# Editing a minibinder against an Oxalobacteraceae AAA domain protein

The site on this target, an AAA domain-containing protein from Oxalobacteraceae, posed a problem of mixed chemistry. Its helices presented valine, isoleucine and alanine side chains among arginines, glutamates and neutral polar groups. A binder had to cover the nonpolar surface while leaving the charges and hydrogen-bonding groups with either a partner or access to water.

Target sequence: MSPPKTAGTRNKADIVAVIGASGTGKSSYIKGELLKKFPRLLVWSPLEETDDYAGFSSGVVVRGKISELVAQVQTGTKAIVYVPTGDAAAVKLQFDRFCRIAWEMEPATKLLVEELSGVTMPSWSPPAWRKLSTAGRHRGLTIIGVAQRPANIDKDFMGNCTEVRCYRVNYDNDAKVMADVLRLQTAYAPGATGKTVAKKGMDQLRELPNFHFFHKNPDLSVRRGINKSL

Starting minibinder, 80 residues: MTDEEREAKLAEIYRKVKRLLKAFQANPTPKNRRRFKLAGLRAEFIAQEHGINEVDEAIPDENAEIDVDAAVERYRRLLQ

Backbone model:
């Protein structure tokens, strides 16, 4: 039995990766498309002074006090932007607590996690993030993870993504990771040999103009495009 | 804040957890479950912000009974 073509349940329960170097178009895509509508929004925003999700969303900023994040959730605040404080260990602890709160959010809530490489590693992530990123879609949550260096974030998140938007990545190891994820060695180079395909896939990623992307859909098809609002 | 004021605030927080647990037990909707769970997380995180790092077991499950006086007494002892 095939799922219906209407995107209701799938759109409501996505795990999305947004990948690319600084200034390549991630913010325009996130703000202009992924967060165009949200009944509820919760943002992990370690670089809020640069990213300004609070200004974009008219959201309430909570800085460094995780119990106050819960209080804002309890009052029904539509958009909440959490800004962690402290050293790397303190930030990772706050992120685990943030994910425990996110797990309890109502269906259709959108969760945005900026700078995922600051709180995960390839073979490790906080337990609550692991639970959220593997099972959160079954609670009706949309989970958006953002990274510039995909080689530095947890492999389980990348493996669980139902959708991937990838802008330019600059480093060889990041380009290799994303060429594999996007299947650029096989899907976009018909007739090429394996060695030539691998090189061309990575070059396509490193040579992307700003605001140009590859997008992997839930049906595993991959397309190239450009952001709508240039 | 005095110790007495802090304890009164904690008792109020745990009374809210107890109240919301009873509301969920009486009417087990997803909304009531979320309200109870969030109240429990807030109580846990406030205790942790006061330096009590072994509070994970202080949030009761959906079937528990909450003794507010016992919870406040445990908190008082951990702060000493």
């Amino acid at each position: 039995m095939s799922p219906p073509k209407t995107a209701g349940t799938r759109n409501k329960a996505d795990i999305v990766a947004v990948i690319g170097a600084s200034g390549t178009g991630k913010s325009s895509y996130i703000k202009g498309e992924l967060l165009k509508k949200f009944p509820r929004l919760l943002v992990w925003s370690p670089l809020e002074e640069t990213d300004d999700y609070a200004g974009f969303s008219s959201g309430v900023v909570v800085r460094g006090k995780i119990s106050e994040l819960v209080a804002q959730v309890q009052t029904g605040t539509k958009a909440i932007v959490y800004v962690p404080t402290g050293d790397a260990a303190a930030v990772k602890l706050q992120f685990d607590r943030f994910c425990r709160i996110a797990w309890e959010m109502e269906p259709a809530t959108k969760l945005l996690v900026e700078e995922l490489s600051g709180v995960t590693m390839p073979s490790w992530s906080p337990p609550a993030w692991r639970k959220l990123s593997t099972a959160g879609r079954h609670r009706g949550l949309t989970i958006i993870g953002v990274a510039q260096r995909p080689a530095n974030i947890d492999k389980d998140f990348m493996g669980n993504c139902t959708e991937v938007r990838c802008y330019r990545v600059n480093y060889d190891n990041d380009a290799k990771v994303m060429a594999d994820v996007l299947r650029l060695q096989t899907a976009y180079a018909p007739g090429a040999t394996g060695k030539t395909v691998a090189k061309k896939g990575m070059d396509q990623l490193r040579e992307l103009p700003n605001f140009h992307f590859f997008h992997k859909n839930p049906d595993l098809s991959v397309r190239r495009g450009i952001n709508k609002s240039l | 804040m005095t110790d007495e004021e802090r304890e009164a605030k904690l008792a109020e927080i745990y009374r809210k957890v107890k109240r919301l647990l009873k509301a969920f037990q009486a009417n087990p909707t997803p909304k009531n479950r979320r309200r109870f769970k969030l109240a429990g997380l807030r109580a846990e995180f406030i205790a942790q912000e006061h330096g009590i790092n072994e509070v994970d077991e202080a949030i009761p499950d959906e079937n528990a009974e909450i003794d507010v006086d016992a919870a406040v007494e445990r908190y008082r002892r951990l702060l000493q």

All structures and rankings here were computed, and no affinity was measured.

The starting binder met the site with its second helix. Its Leu38, Leu41, Arg42 and Phe45 lay across a patch that included target Ile66, Val70, Ala71, Val73 and Ile101. Binder Glu44, Gln48 and Glu49 made polar contacts, while Arg34 and Lys37 rested against target Glu104. Each round was compared with the parent sequence, meaning the best design up to that point.

## Round 1: L38R+E49D

With L38R+E49D, computed binding went down sharply, and the parent sequence was retained. Binder Leu38 had packed against target Val70, Val73 and Glu104. Arginine gave up Val70 and came near the like charge of target Arg40, although it gained a salt bridge to Glu106 and a hydrogen bond to the Glu104 backbone.

Further along helix 2, the shorter Asp49 kept a hydrogen bond to target Ser67 but lost Glu49's bonds to the Ile66 and Ser67 backbone and its contact with Lys65. Either edit could have accounted for the drop.

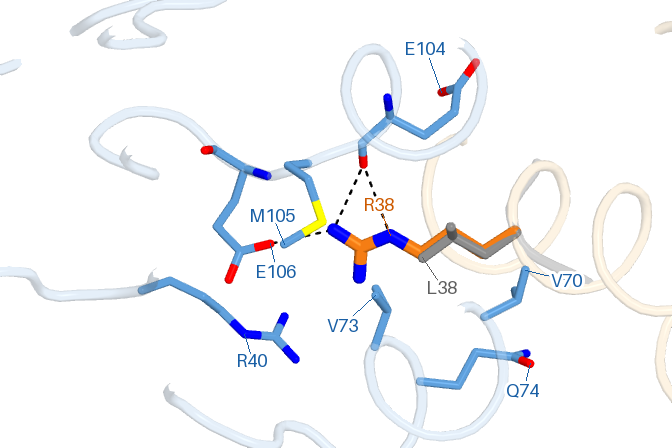
L38R, with the old side chain in gray, the new one in orange, and target Arg40, Val70, Val73, Gln74, Glu104, Met105 and Glu106 in blue. Only one of the repeated predictions is pictured each time, with dashes for its possible hydrogen bonds; a bond that most other predictions lack is treated as absent in the text.

## Round 2: I46F

I46F ranked higher and became the parent sequence. Binder Ile46, on helix 2, had packed against target Ser67, whereas phenylalanine only grazed it. The contacts did not explain the gain.

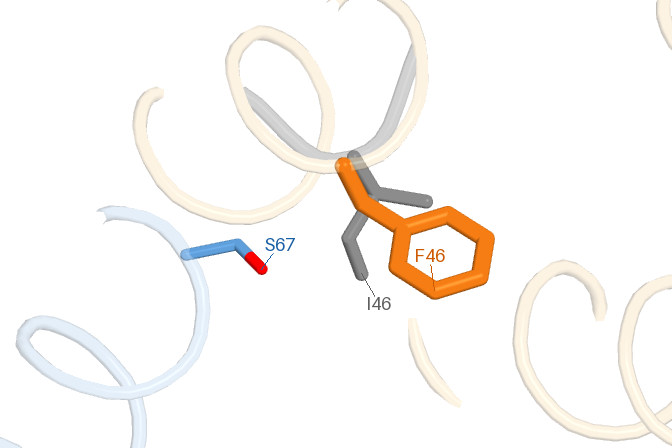
I46F beside target Ser67.

## Round 3: R42V+Q48V

The R42V+Q48V variant was expected to be a much weaker binder and was dropped. Binder Arg42 had covered target Val70 and Ala71, but valine reached only Val70. Binder Val48 still touched target Arg97, without the hydrogen bond that glutamine had supplied.

Nearby, binder Phe45 lost contact with target Ser67 and Arg100, and binder Glu49 lost its bond to the target Ile66 backbone. Valine is short, branched close to the backbone and poorly suited to helices, so the pair may have disturbed how helix 2 sat.

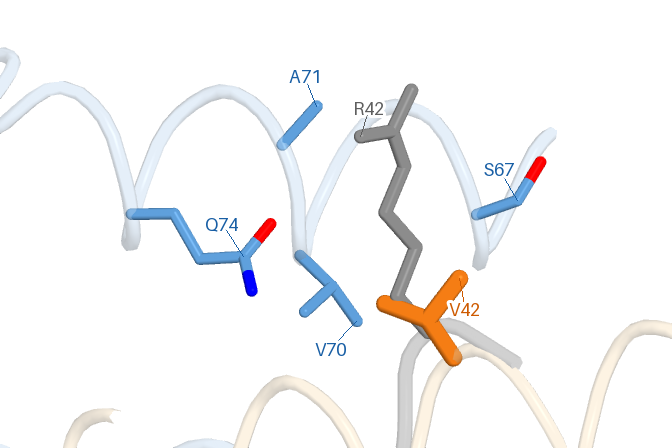
R42V with target Ser67, Val70, Ala71 and Gln74.

## Round 4: R6F+E7L

Computed binding went up with R6F+E7L, and both edits were carried forward. They replaced charged residues on binder helix 1 with hydrophobic ones, but neither position held a lasting target contact before or after. An effect on the binder's own fold was possible, though the interface offered no explanation and neither edit was tested alone.

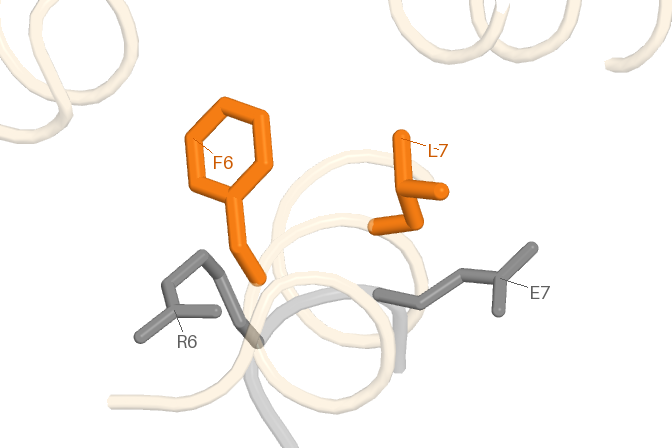
R6F+E7L, with no target residue near enough to be drawn.

## Round 5: Q48R

Q48R left the ranking essentially unchanged and was not adopted. Binder Arg48 still lay against target Arg97, but glutamine's hydrogen bond gave way to a close approach of positive charges. That hydrogen bond therefore seemed dispensable, and its loss alone was unlikely to explain round 3.

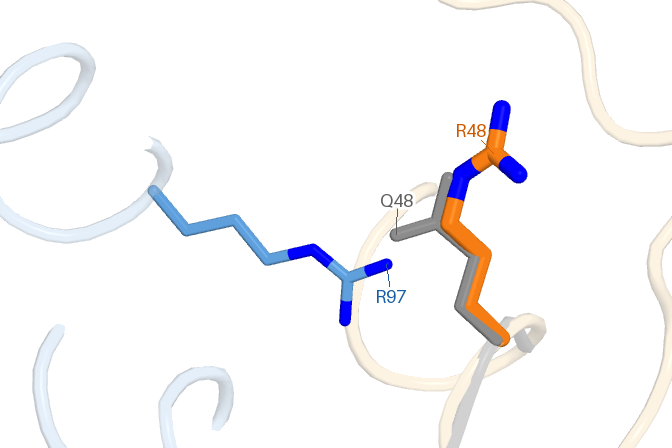
Q48R next to target Arg97.

## Round 6: F46T

F46T ranked about level with the parent sequence, so Phe46 stayed. Threonine, like phenylalanine, only brushed target Ser67. Elsewhere, binder Lys9 gained a salt bridge to target Glu68, and binder Glu49 lost contact with target Lys65. Since a small polar residue served about as well, the gain in round 2 was hard to attribute to the aromatic ring.

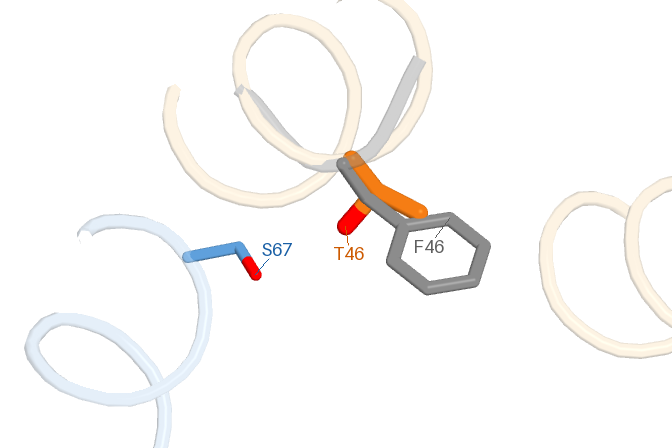
F46T beside target Ser67.

## Round 7: L38V+R42Q

The L38V+R42Q variant ranked lower and was set aside. Binder Val38 touched target Gln74 and Glu104 but no longer reached Val70 or Val73. Binder Gln42 kept target Val70, lost Ala71 and hydrogen-bonded to Gln74. Binder Lys16 also bonded to Gln74, while Phe45 slipped away from target Ser67.

As in round 1, added polar contacts apparently failed to make up for lost nonpolar packing, although the cost could not be assigned to one edit.

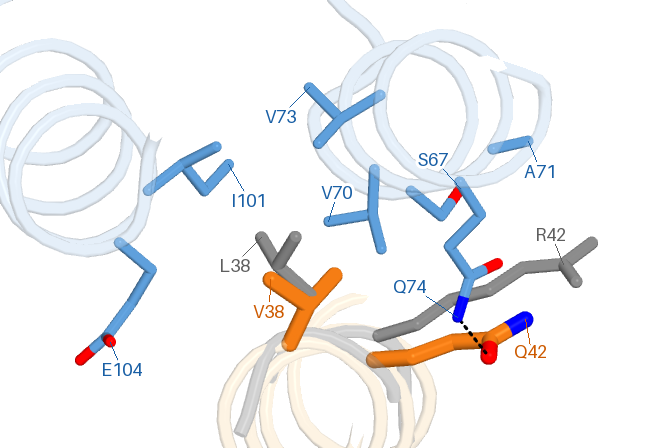
L38V+R42Q among target Ser67, Val70, Ala71, Val73, Gln74, Ile101 and Glu104.

## Round 8: R42E

Computed binding held steady with R42E, and the parent sequence kept arginine. Despite the reversed charge, binder Glu42 still covered target Val70 and Ala71, and it added a hydrogen bond to Gln74. Binder Lys16 and Leu38 also picked up contacts with that glutamine.

This suggested that packing by the side chain's carbon stem mattered more than its charge. Both lower-ranked variants at this position had lost target Ala71, but each had carried a second edit.

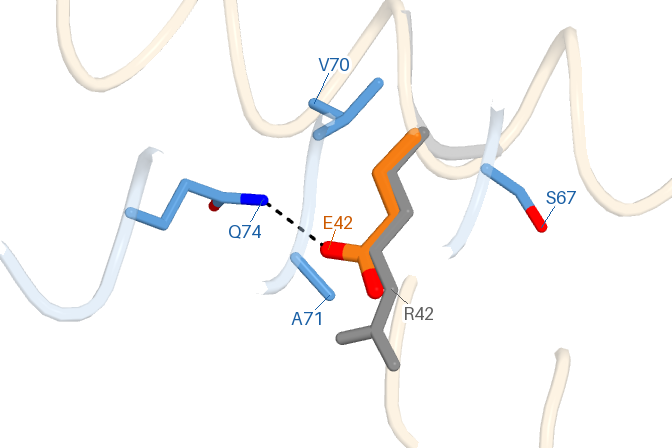
R42E with target Ser67, Val70, Ala71 and Gln74.

## Round 9: K16L

K16L made no appreciable difference to the ranking and was not kept. From binder helix 1, lysine and leucine alike made only glancing contact with target Gln74. Binder Arg42 gained a hydrogen bond to Gln74, and once again bonding to that residue came without a net benefit.

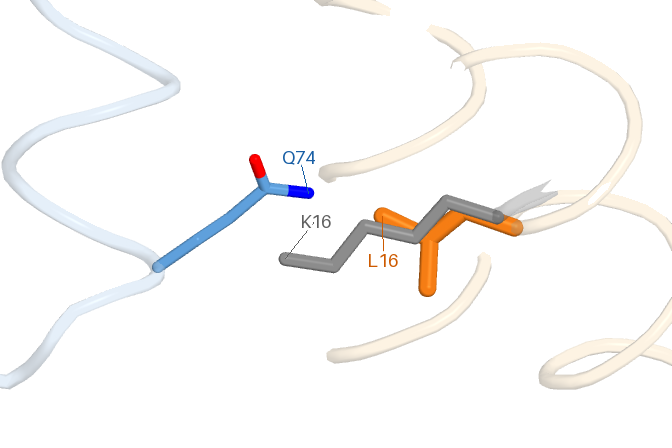
K16L near target Gln74.

## Round 10: K9E+Q48N

The K9E+Q48N variant was expected to bind about as well as the parent sequence, which stayed in place. Binder position 9 had no persistent target contact with either charge. At binder position 48, the shorter asparagine preserved both the hydrogen bond and the packing with target Arg97, consistent with a tolerant position.

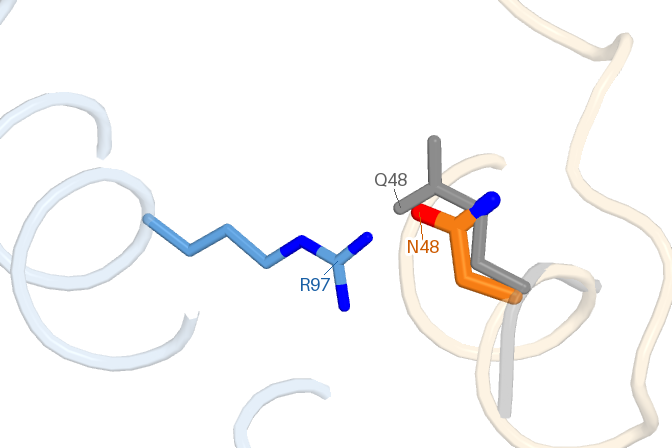
Q48N next to target Arg97.

## Round 11: E57D

With E57D the ranking stayed about the same, and the edit was left behind. It shortened an acidic side chain in a binder loop that did not steadily engage the target in either form.

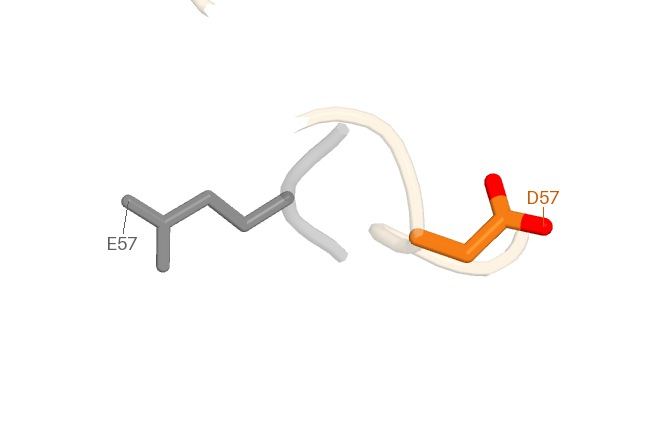
E57D, with the old binder laid onto the new pose and no target residue close enough to be drawn.

## Round 12: F45E

Computed binding went down with F45E, so phenylalanine was retained. From helix 2, binder Phe45 had spanned target Ile66, Ser67, Val70, Arg97, Arg100 and Ile101. Glutamate formed a salt bridge with Arg97 but lost Val70, Arg100 and Ile101. Binder Gln48 also stopped packing against Arg97, while binder Arg42 gained a hydrogen bond to target Gln74.

Although arginines bordered this part of the target, it appeared to prefer a broad nonpolar ring, which could cover aliphatic residues and lie against the arginines at once.

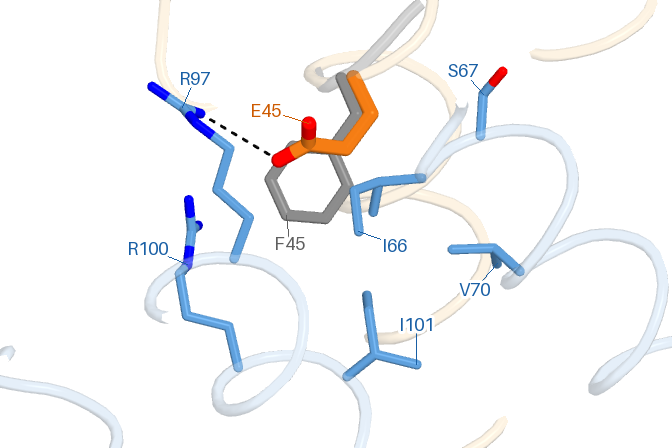
F45E among target Ile66, Ser67, Val70, Arg97, Arg100 and Ile101.

## Round 13: K37H+P60H

K37H+P60H was expected to be a stronger binder and became the parent sequence. On helix 2, binder His37 rested against target Glu104 as lysine had. In the binder loop, His60 came into faint contact with target Arg100, where proline had made no regular contact. Removing proline may have let the loop settle differently, but these small contact changes did not clearly explain the gain or single out either edit.

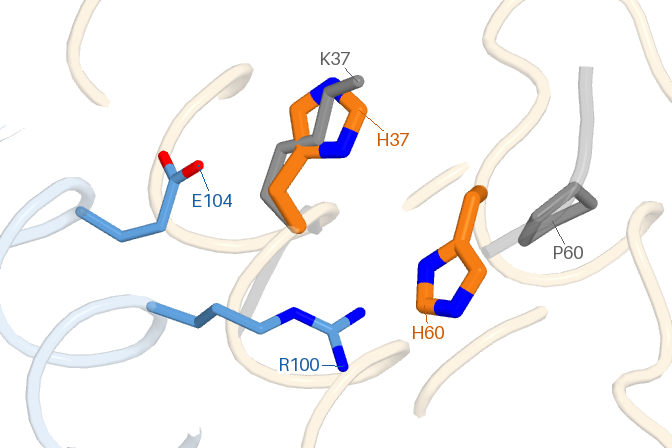
K37H+P60H with target Arg100 and Glu104.

## Round 14: F46L

F46L ranked alongside the parent sequence and was not taken up. Binder Leu46 skimmed target Ser67 just as phenylalanine had. Threonine and leucine had now each matched phenylalanine, leaving its advantage over isoleucine unexplained.

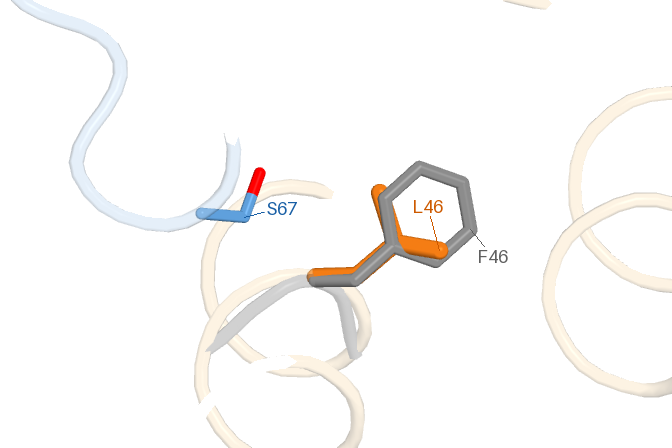
F46L beside target Ser67.

## Round 15: A39L+L41P

The A39L+L41P variant ranked far lower and was discarded. It could not be placed reliably on the target, so its contacts were unknown. In the parent sequence, binder Leu41 had packed against target Arg100 and Ile101, and binder Ala39 had scarcely reached target Gln74.

Proline lacks the backbone amide hydrogen that a helix needs, so it plausibly distorted helix 2 as well as removing leucine's packing. A contribution from the bulkier Leu39 could not be excluded.

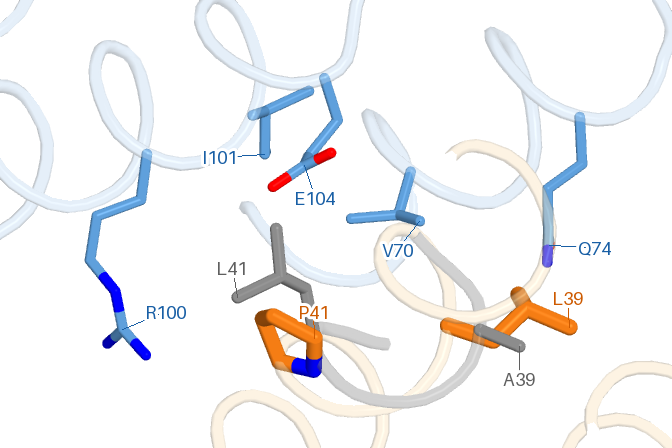
A39L+L41P laid onto the earlier design's pose, with target Val70, Gln74, Arg100, Ile101 and Glu104.

## The resulting design

The best design was the round 13 variant, carrying R6F+E7L+K37H+I46F+P60H. It ranked far higher than the start, and its interface was predicted with confidence.

Final sequence: MTDEEFLAKLAEIYRKVKRLLKAFQANPTPKNRRRFHLAGLRAEFFAQEHGINEVDEAIHDENAEIDVDAAVERYRRLLQ

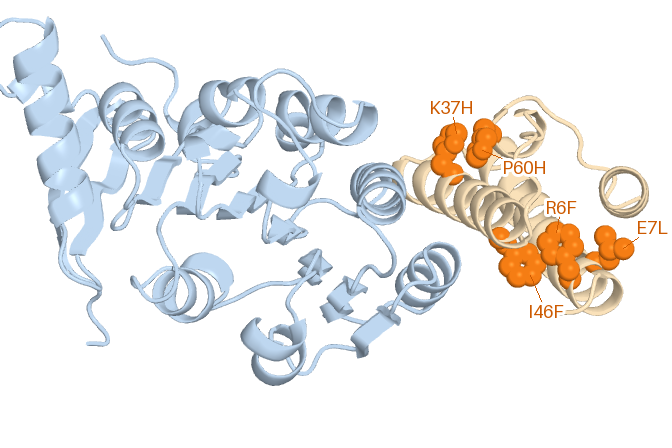
The whole final complex, with the target in pale blue, the binder in pale orange and the side chains that differ from the start as orange spheres.

## What this target wanted from a binder

The predictions favored an unbroken helix with large hydrophobic side chains facing the target. Binder Phe45, the best-supported case, covered target Ile66, Val70, Ile101 and the adjacent arginines. Binder Leu38 covered target Val70 and Val73, and binder Leu41 met target Arg100 and Ile101, though both leucines were changed only in paired edits.

Around that core, the best design kept binder Glu49, long enough to reach the backbone of target Ile66 and Ser67, and the untested salt bridge from binder Glu44 to target Arg100. Binder position 42 accepted arginine or glutamate lying across target Val70 and Ala71, and position 48 accepted glutamine, asparagine or arginine. The gains came from Phe46, Phe6 with Leu7, and His37 with His60, all at the margin of the interface or away from it, for reasons that remained unclear.

The predictions disfavored variants that shortened the core hydrophobic residues or replaced them with charged ones, even when a salt bridge resulted, and those that brought proline or valines into the binding helix.